# Fitting a minibinder to a DUF4440 protein

The surface this binder covers is a set of β-strands and neighbouring loops on a DUF4440 domain-containing protein from Flavobacteriaceae. It mixes hydrophobic side chains with charged and polar ones, and the 70-residue minibinder lays two helices against it.

Target sequence: MRTTNSIYSILILSVLLVFSCKNESNQLTENPVWEKFKNGIENEDLTYLLNNSLDSIYCTDCILDVDNELHSKQLIFEKHRKNLYSSELLKGKTYSTHETDSIIRISYSFEKLSGNEASSIIYMFNRIENKYLFTGMITTP

Starting binder: GLSEEDIAAIEADRQIAHEALDIYFDLYDRAVDGEDVSEEEVLEAKRVYKEKLKIYRRRKKEREEAAAAQ

Predicted starting complex, target first:
Amino acid sequence: MRTTNSIYSILILSVLLVFSCKNESNQLTENPVWEKFKNGIENEDLTYLLNNSLDSIYCTDCILDVDNELHSKQLIFEKHRKNLYSSELLKGKTYSTHETDSIIRISYSFEKLSGNEASSIIYMFNRIENKYLFTGMITTP
Amino acid sequence: GLSEEDIAAIEADRQIAHEALDIYFDLYDRAVDGEDVSEEEVLEAKRVYKEKLKIYRRRKKEREEAAAAQ
């Protein structure tokens, strides 16, 4: 009737099916790492932001009148969070994702307004010990 | 506002900075993924990007200020 080989075949197939589900994320353009981090910013979840960021955050435009490119995560998230992320600017905007095994970059592109050039805001994450940590933000042409 | 000449010049500087950023990100990604790209190569590409970005921002500001003065 049933054999041990049949049971093992069922278990092996189930494992393969789990691995075959890698492509299900293609139904959504949203990136889960970014969506969780964005939600942390919007809800002012300081504990989450600090636990999911490097100790030093790259951001040249986060603090006015300061020539440093790297700032403590505490300073950025406690006092300059709005310079990092503006829900008024970004809410509902689509973004592109660049993802490798070790890197996520989230890019918001803005069309030229008032005769100016297009610009982008890029949020950056590195994978460290199986966890993506926020490394910084740049604003670029 | 800005003339068509001003807009074209600002766009040219933007393209140069954008190309430098693309090079920096490519080298950064390859280094993080374990390819044979040195830390010095990545840092030099970052420096070049920052230089081109600084030029773009300065020249854009100069053109905008000149246009506002007219």
């Amino acid at each position: 009737m049933r054999t041990t080989n049949s049971i093992y075949s069922i278990l092996i197939l189930s494992v393969l099916l789990v691995f075959s589900c890698k492509n299900e994320s293609n139904q959504l353009t949203e990136n889960p790492v970014w969506e969780k981090f964005k939600n942390g910013i919007e809800n002012e979840d300081l504990t989450y932001l600090l636990n999911n960021s490097l100790d030093s955050i790259y951001c040249t435009d986060c603090i006015l009148d300061v020539d440093n490119e790297l700032h403590s995560k505490q300073l950025i998230f406690e006092k300059h969070r709005k310079n990092l992320y503006s829900s008024e600017l970004l809410k509902g905007k689509t973004y592109s994702t660049h993802e490798t095994d070790s890197i996520i970059r989230i890019s918001y592109s803005f069309e030229k307004l008032s005769g100016n050039e297009a610009s982008s805001i890029i949020y950056m994450f590195n994978r460290i010990e199986n966890k993506y940590l926020f490394t910084g933000m740049i604003t670029t042409p | 506002g800005l003339s068509e000449e001003d807009i074209a010049a600002i766009e040219a500087d933007r393209q140069i900075a954008h190309e430098a950023l693309d090079i920096y990100f490519d080298l950064y990604d390859r280094a993080v993924d374990g390819e044979d790209v040195s830390e010095e190569e990545v840092l030099e590409a970052k420096r070049v990007y920052k230089e081109k970005l600084k030029i773009y921002r300065r020249r854009k500001k100069e053109r905008e200020e000149a246009a506002a003065a007219q």

Every structure here is computed, and every verdict on binding comes from a prediction about the interface, not a measurement. Each variant is made from the baseline, meaning the best design so far.

## Along the two helices

After D33E and K46L, does the binder hold the target more or less avidly? More avidly, the prediction says. On helix 1, D33 only grazes the target's T100 and S102, whereas the longer glutamate hydrogen-bonds to T100. On helix 2, leucine rests against the target's Y58 as lysine did, offering the ring an uncharged partner. The pose also shifts, and the binder's K60 loses its packing and salt bridge with the target's E117. Neither mutation can be credited alone, and both enter the baseline.

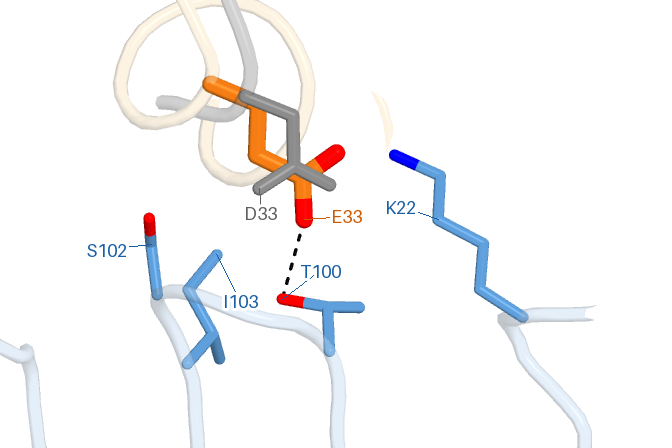
D33E, with the old side chain gray, the new one orange, and target residues including T100 and S102 blue. Dashes in these pictures mark polar contacts in a single prediction; the text counts only contacts that most of the models share.

Is pairing Y24P with D29E neutral for binding? No, it is predicted to be severely detrimental, and no reliable pose emerges. In the baseline, Y24 has no steady target contact, while D29 hydrogen-bonds to the target's H98, lies against its I103 and forms a salt bridge with its R105. Proline may disrupt helix 1, the longer acid may fit poorly, or both.

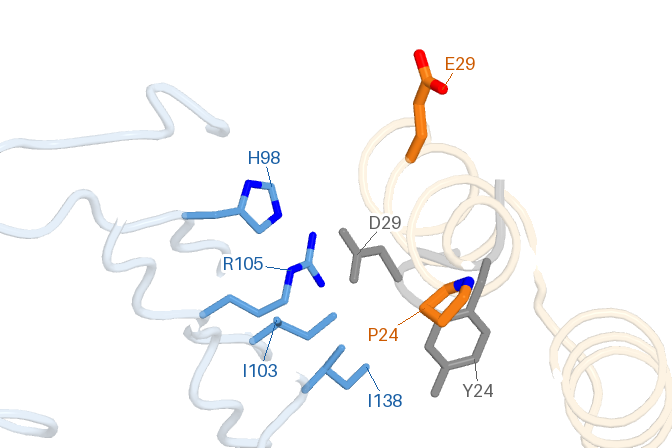
Y24P and D29E overlaid on the earlier pose, with target H98, I103, R105 and I138.

What is the likely effect of Y49W? A predicted gain in binding. Tyrosine's hydrogen bond from helix 2 to the target's T140 gives way to tryptophan packing against the target's T60 and I138. The broader ring probably buries enough surface to repay the lost bond. W49 is carried forward.

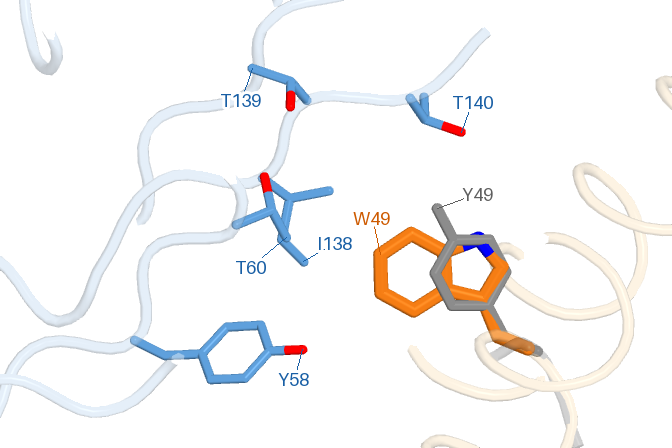
Y49W, with the old binder overlaid on the new pose near target T60, I138 and T140.

Does D29R make the association less stable? Yes, far less stable in the model, which cannot place the binder with confidence. The aspartate pairs with the target's R105, so arginine plausibly replaces attraction with repulsion while crowding the target's H98 and I103.

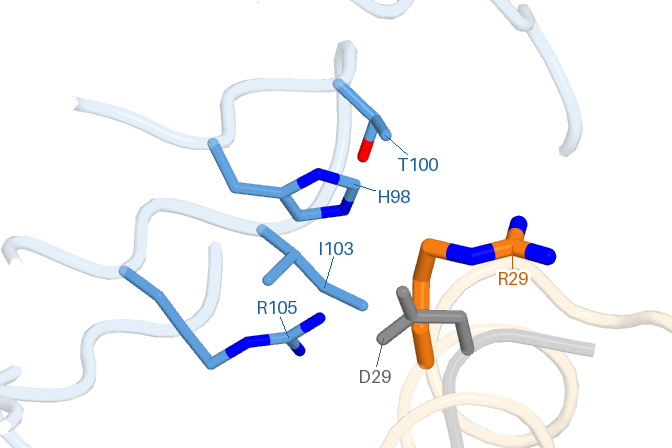
D29R overlaid on the earlier pose, with target H98, T100, I103 and R105.

Is complex formation favoured or disfavoured by F25M with K50D? Strongly disfavoured, by prediction, with no dependable pose. F25 on helix 1 normally nestles among the target's R105, I122, M124 and I138, and K50 on helix 2 forms a salt bridge with the target's E69. Losing the flat ring could hurt, as could setting one acid against another.

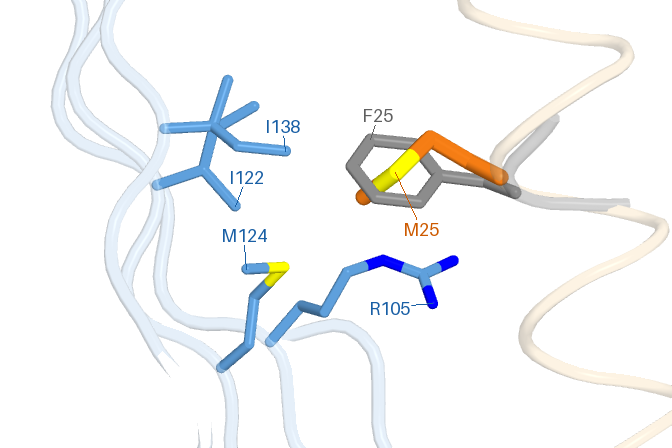
F25M overlaid on the earlier pose, with target R105, I122, M124 and I138.

## Toward the turn between the helices

Is the binder worse than the baseline after G34R and L43K? No, it is predicted to bind better. Position 34 has no steady target contact before or after, and position 43 gives up its packing against the target's Y8. Meanwhile, the binder's E33 gains packing and a backbone hydrogen bond with the target's D101, despite their like charges. The benefit may therefore be indirect, though the contacts do not reveal which mutation supplies it. Both join the baseline.

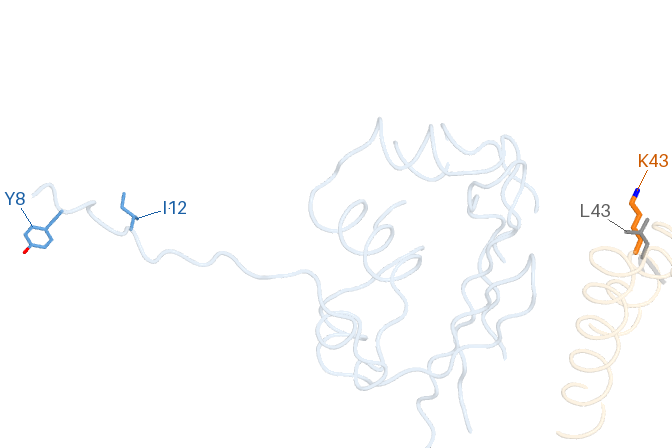
L43K, with target Y8 and I12.

With E33M, is the target bound more or less avidly? Less avidly, the model suggests. Glutamate lies along the target's T100–S102 loop, hydrogen-bonding to T100 and to the backbone of D101 and S102. Methionine merely brushes S102, and the binder's Y28 loses its packing against the target's I103. This loop seems to want a good hydrogen-bond acceptor.

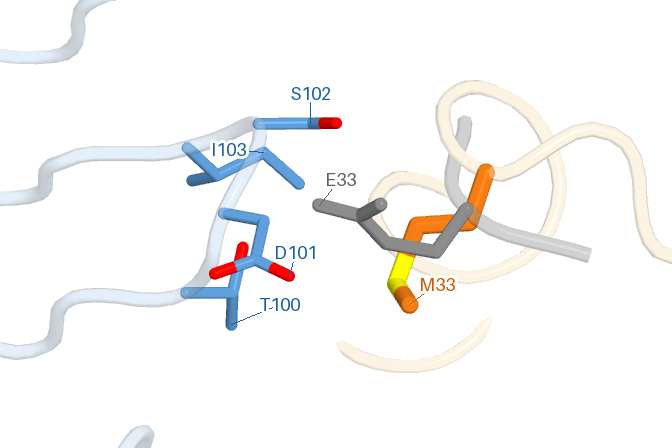
E33M, with target T100, D101, S102 and I103.

## Helix 1 across the strands and loop

Is Y24N a neutral change? No, it is computed to be highly detrimental, leaving the pose uncertain. Y24 only skims the target's I138, so its contacts do not explain the loss. Perhaps the ring supports the binder's own fold, or asparagine suits the helix poorly.

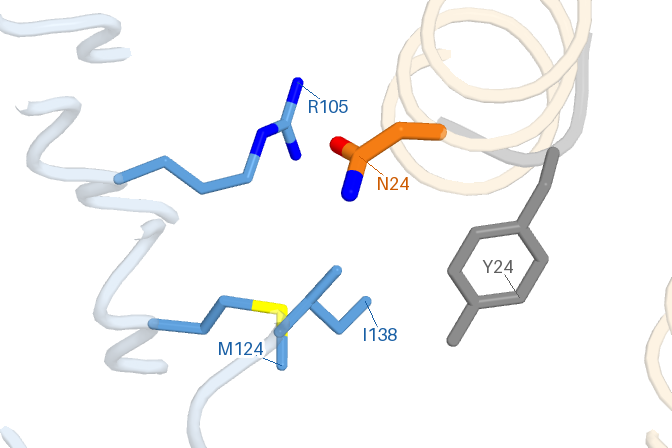
Y24N overlaid on the earlier pose, with target R105, M124 and I138.

What should we expect from V32A with E33Q? A predicted loss in binding. Position 32 trades packing against the target's I103 for a backbone hydrogen bond to its S102. Glutamine keeps only faint contact with the target's T100 and S102, losing glutamate's hydrogen bonds, and the binder's L21 comes off the target's I138. Both reduced packing and a looser hold on the loop may contribute.

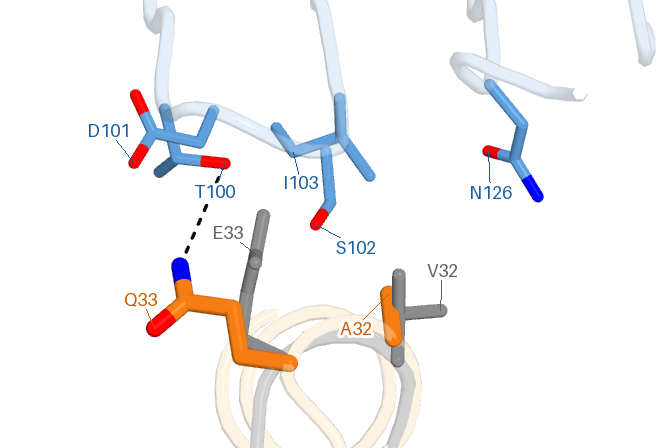
V32A and E33Q, with target T100, D101, S102, I103 and N126.

Do F25Y and E33F destabilise the association? Yes, greatly, according to the prediction, and no trustworthy pose remains. Tyrosine adds a hydroxyl where F25 meets a largely hydrophobic patch, while phenylalanine cannot reproduce E33's side-chain hydrogen bonds to the loop. Either could be responsible.

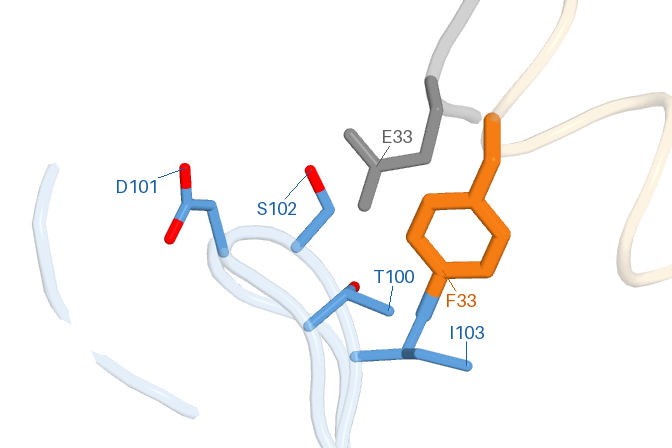
E33F, with target T100, D101, S102 and I103.

Do F25N and D29N favour or disfavour the complex? They heavily disfavour it in the model, which finds no convincing placement. N25 offers a small polar group where a ring covered the target's I122, M124 and I138. N29 keeps roughly the shape of aspartate but lacks the charge that pairs with the target's R105. The two effects cannot be separated here.

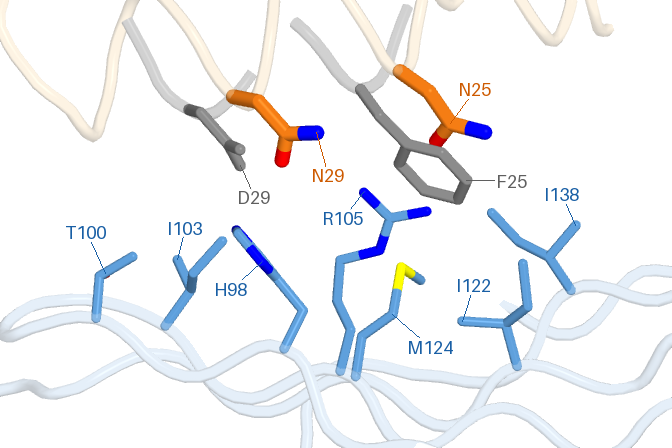
F25N and D29N, with target residues including H98, R105, I122 and M124.

Is a variant carrying D29E and L46K a worse binder than the baseline? Yes, it is predicted to bind far worse. E29 keeps the hydrogen bond to the target's H98 and lies against H98, T100 and I103, but the salt bridge to the target's R105 is gone. The binder's Y28 and V32 lose their packing against the target's I103, and Y28 also against its N126. The restored K46 still meets the target's Y58. These changes suggest that the longer acid disturbs helix 1's fit, although losing leucine may matter too.

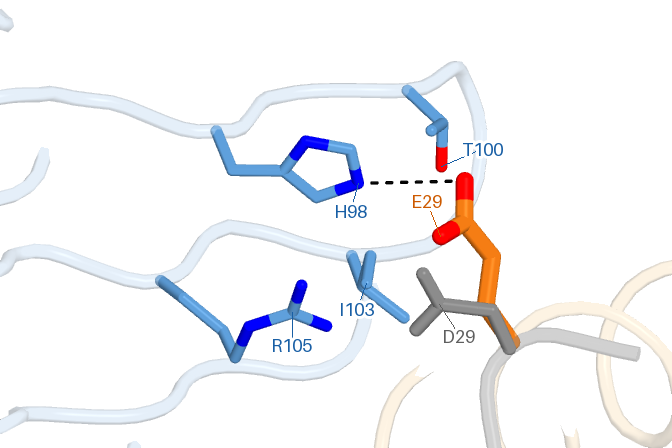
D29E, with target H98, T100, I103 and R105.

After F25T alone, is binding more or less avid? Much less avid, by prediction, with no credible pose. Threonine is probably too short to span the target's R105, I122, M124 and I138 as phenylalanine does, and its branching is unfavourable in helices.

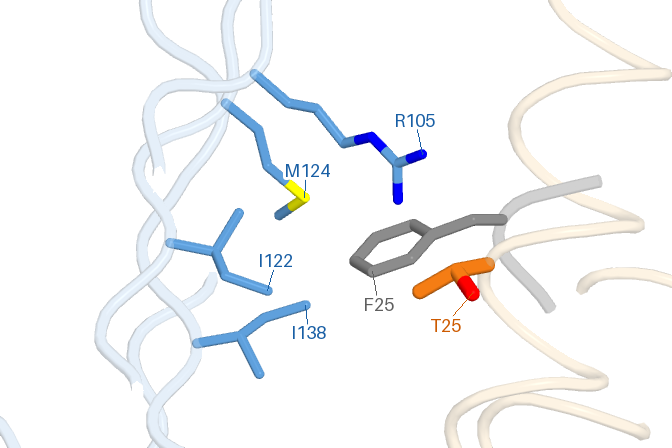
F25T, with target R105, I122, M124 and I138.

## Positive side chains and the hydrophobic patch

Is K50M neutral as far as binding goes? No, the computed effect is sharply detrimental. Methionine still touches the target's E69 but cannot form lysine's salt bridge. Because the side chains are similar in size, charge appears to be what matters.

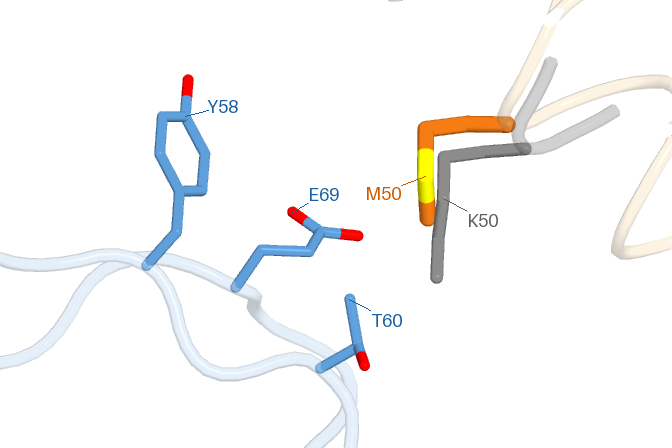
K50M, with target Y58, T60 and E69.

What is the likely result of F25A with K60N? A large predicted loss, with the binder's placement unresolved. Alanine removes the ring from the hydrophobic patch, whereas K60 on helix 2 hardly reaches the target's E117 in the baseline. Given F25T, position 25 is the likelier cause, but K60N is not tested alone.

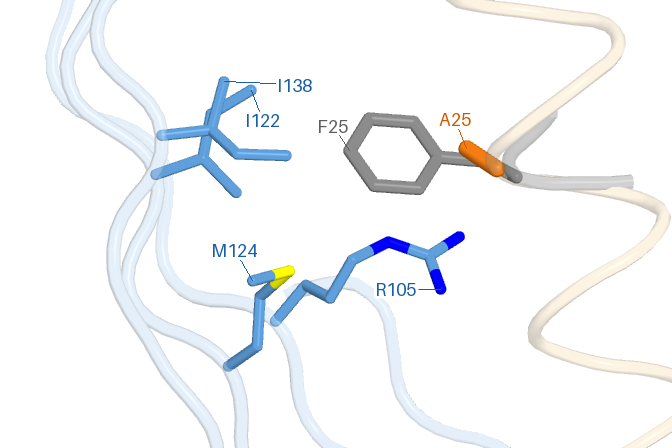
F25A overlaid on the earlier pose, with target R105, I122, M124 and I138.

Does R14V leave the association less stable? Yes, much less stable in the prediction, and the pose becomes unreliable. R14 on helix 1 leans against the target's P141. Valine may fall short of it or weaken the helix, though that contact alone hardly explains so large a loss.

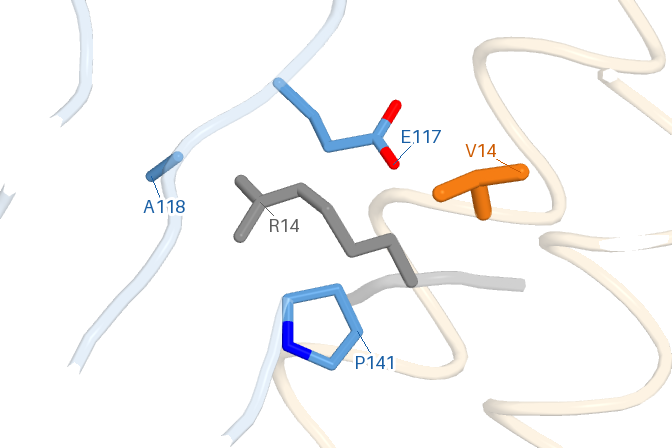
R14V overlaid on the earlier pose, with target E117, A118 and P141.

## The whole interface

The best design carries D33E, G34R, L43K, K46L and Y49W. Its interface is confidently modelled, and it is predicted to bind far better than the starting binder.

Final binder: GLSEEDIAAIEADRQIAHEALDIYFDLYDRAVEREDVSEEEVKEALRVWKEKLKIYRRRKKEREEAAAAQ

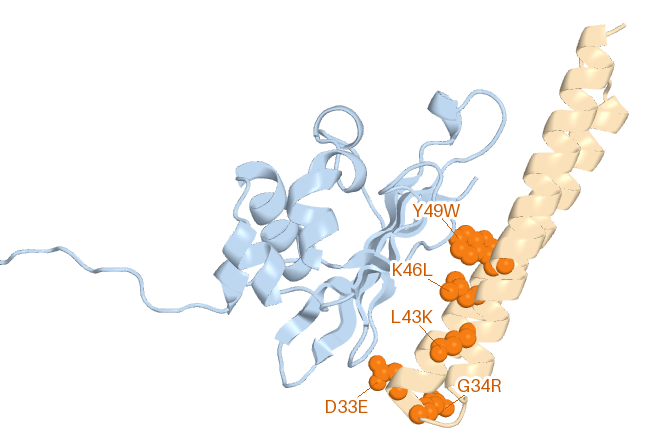
The final complex, with the target pale blue, the binder pale orange and the mutated side chains as orange spheres.

On helix 1, the predictions favour phenylalanine at 25 for the target's hydrophobic strands, a short acid at 29 for its H98 and R105, and glutamate at 33 for its T100–S102 loop. The binder's L21, Y28 and V32 supply the surrounding packing. On helix 2, they favour tryptophan at 49 against the target's T60 and I138, and a positive charge at 50 facing its E69. The binder's L46, R34 and K43 are supported only as parts of paired changes.

The same predictions argue against shrinking the ring at 25, reversing the charge at 29, removing the charge at 50 or making 33 hydrophobic. They also favour keeping the binder's R14 and Y24, which appear to matter more than their modest target contacts suggest.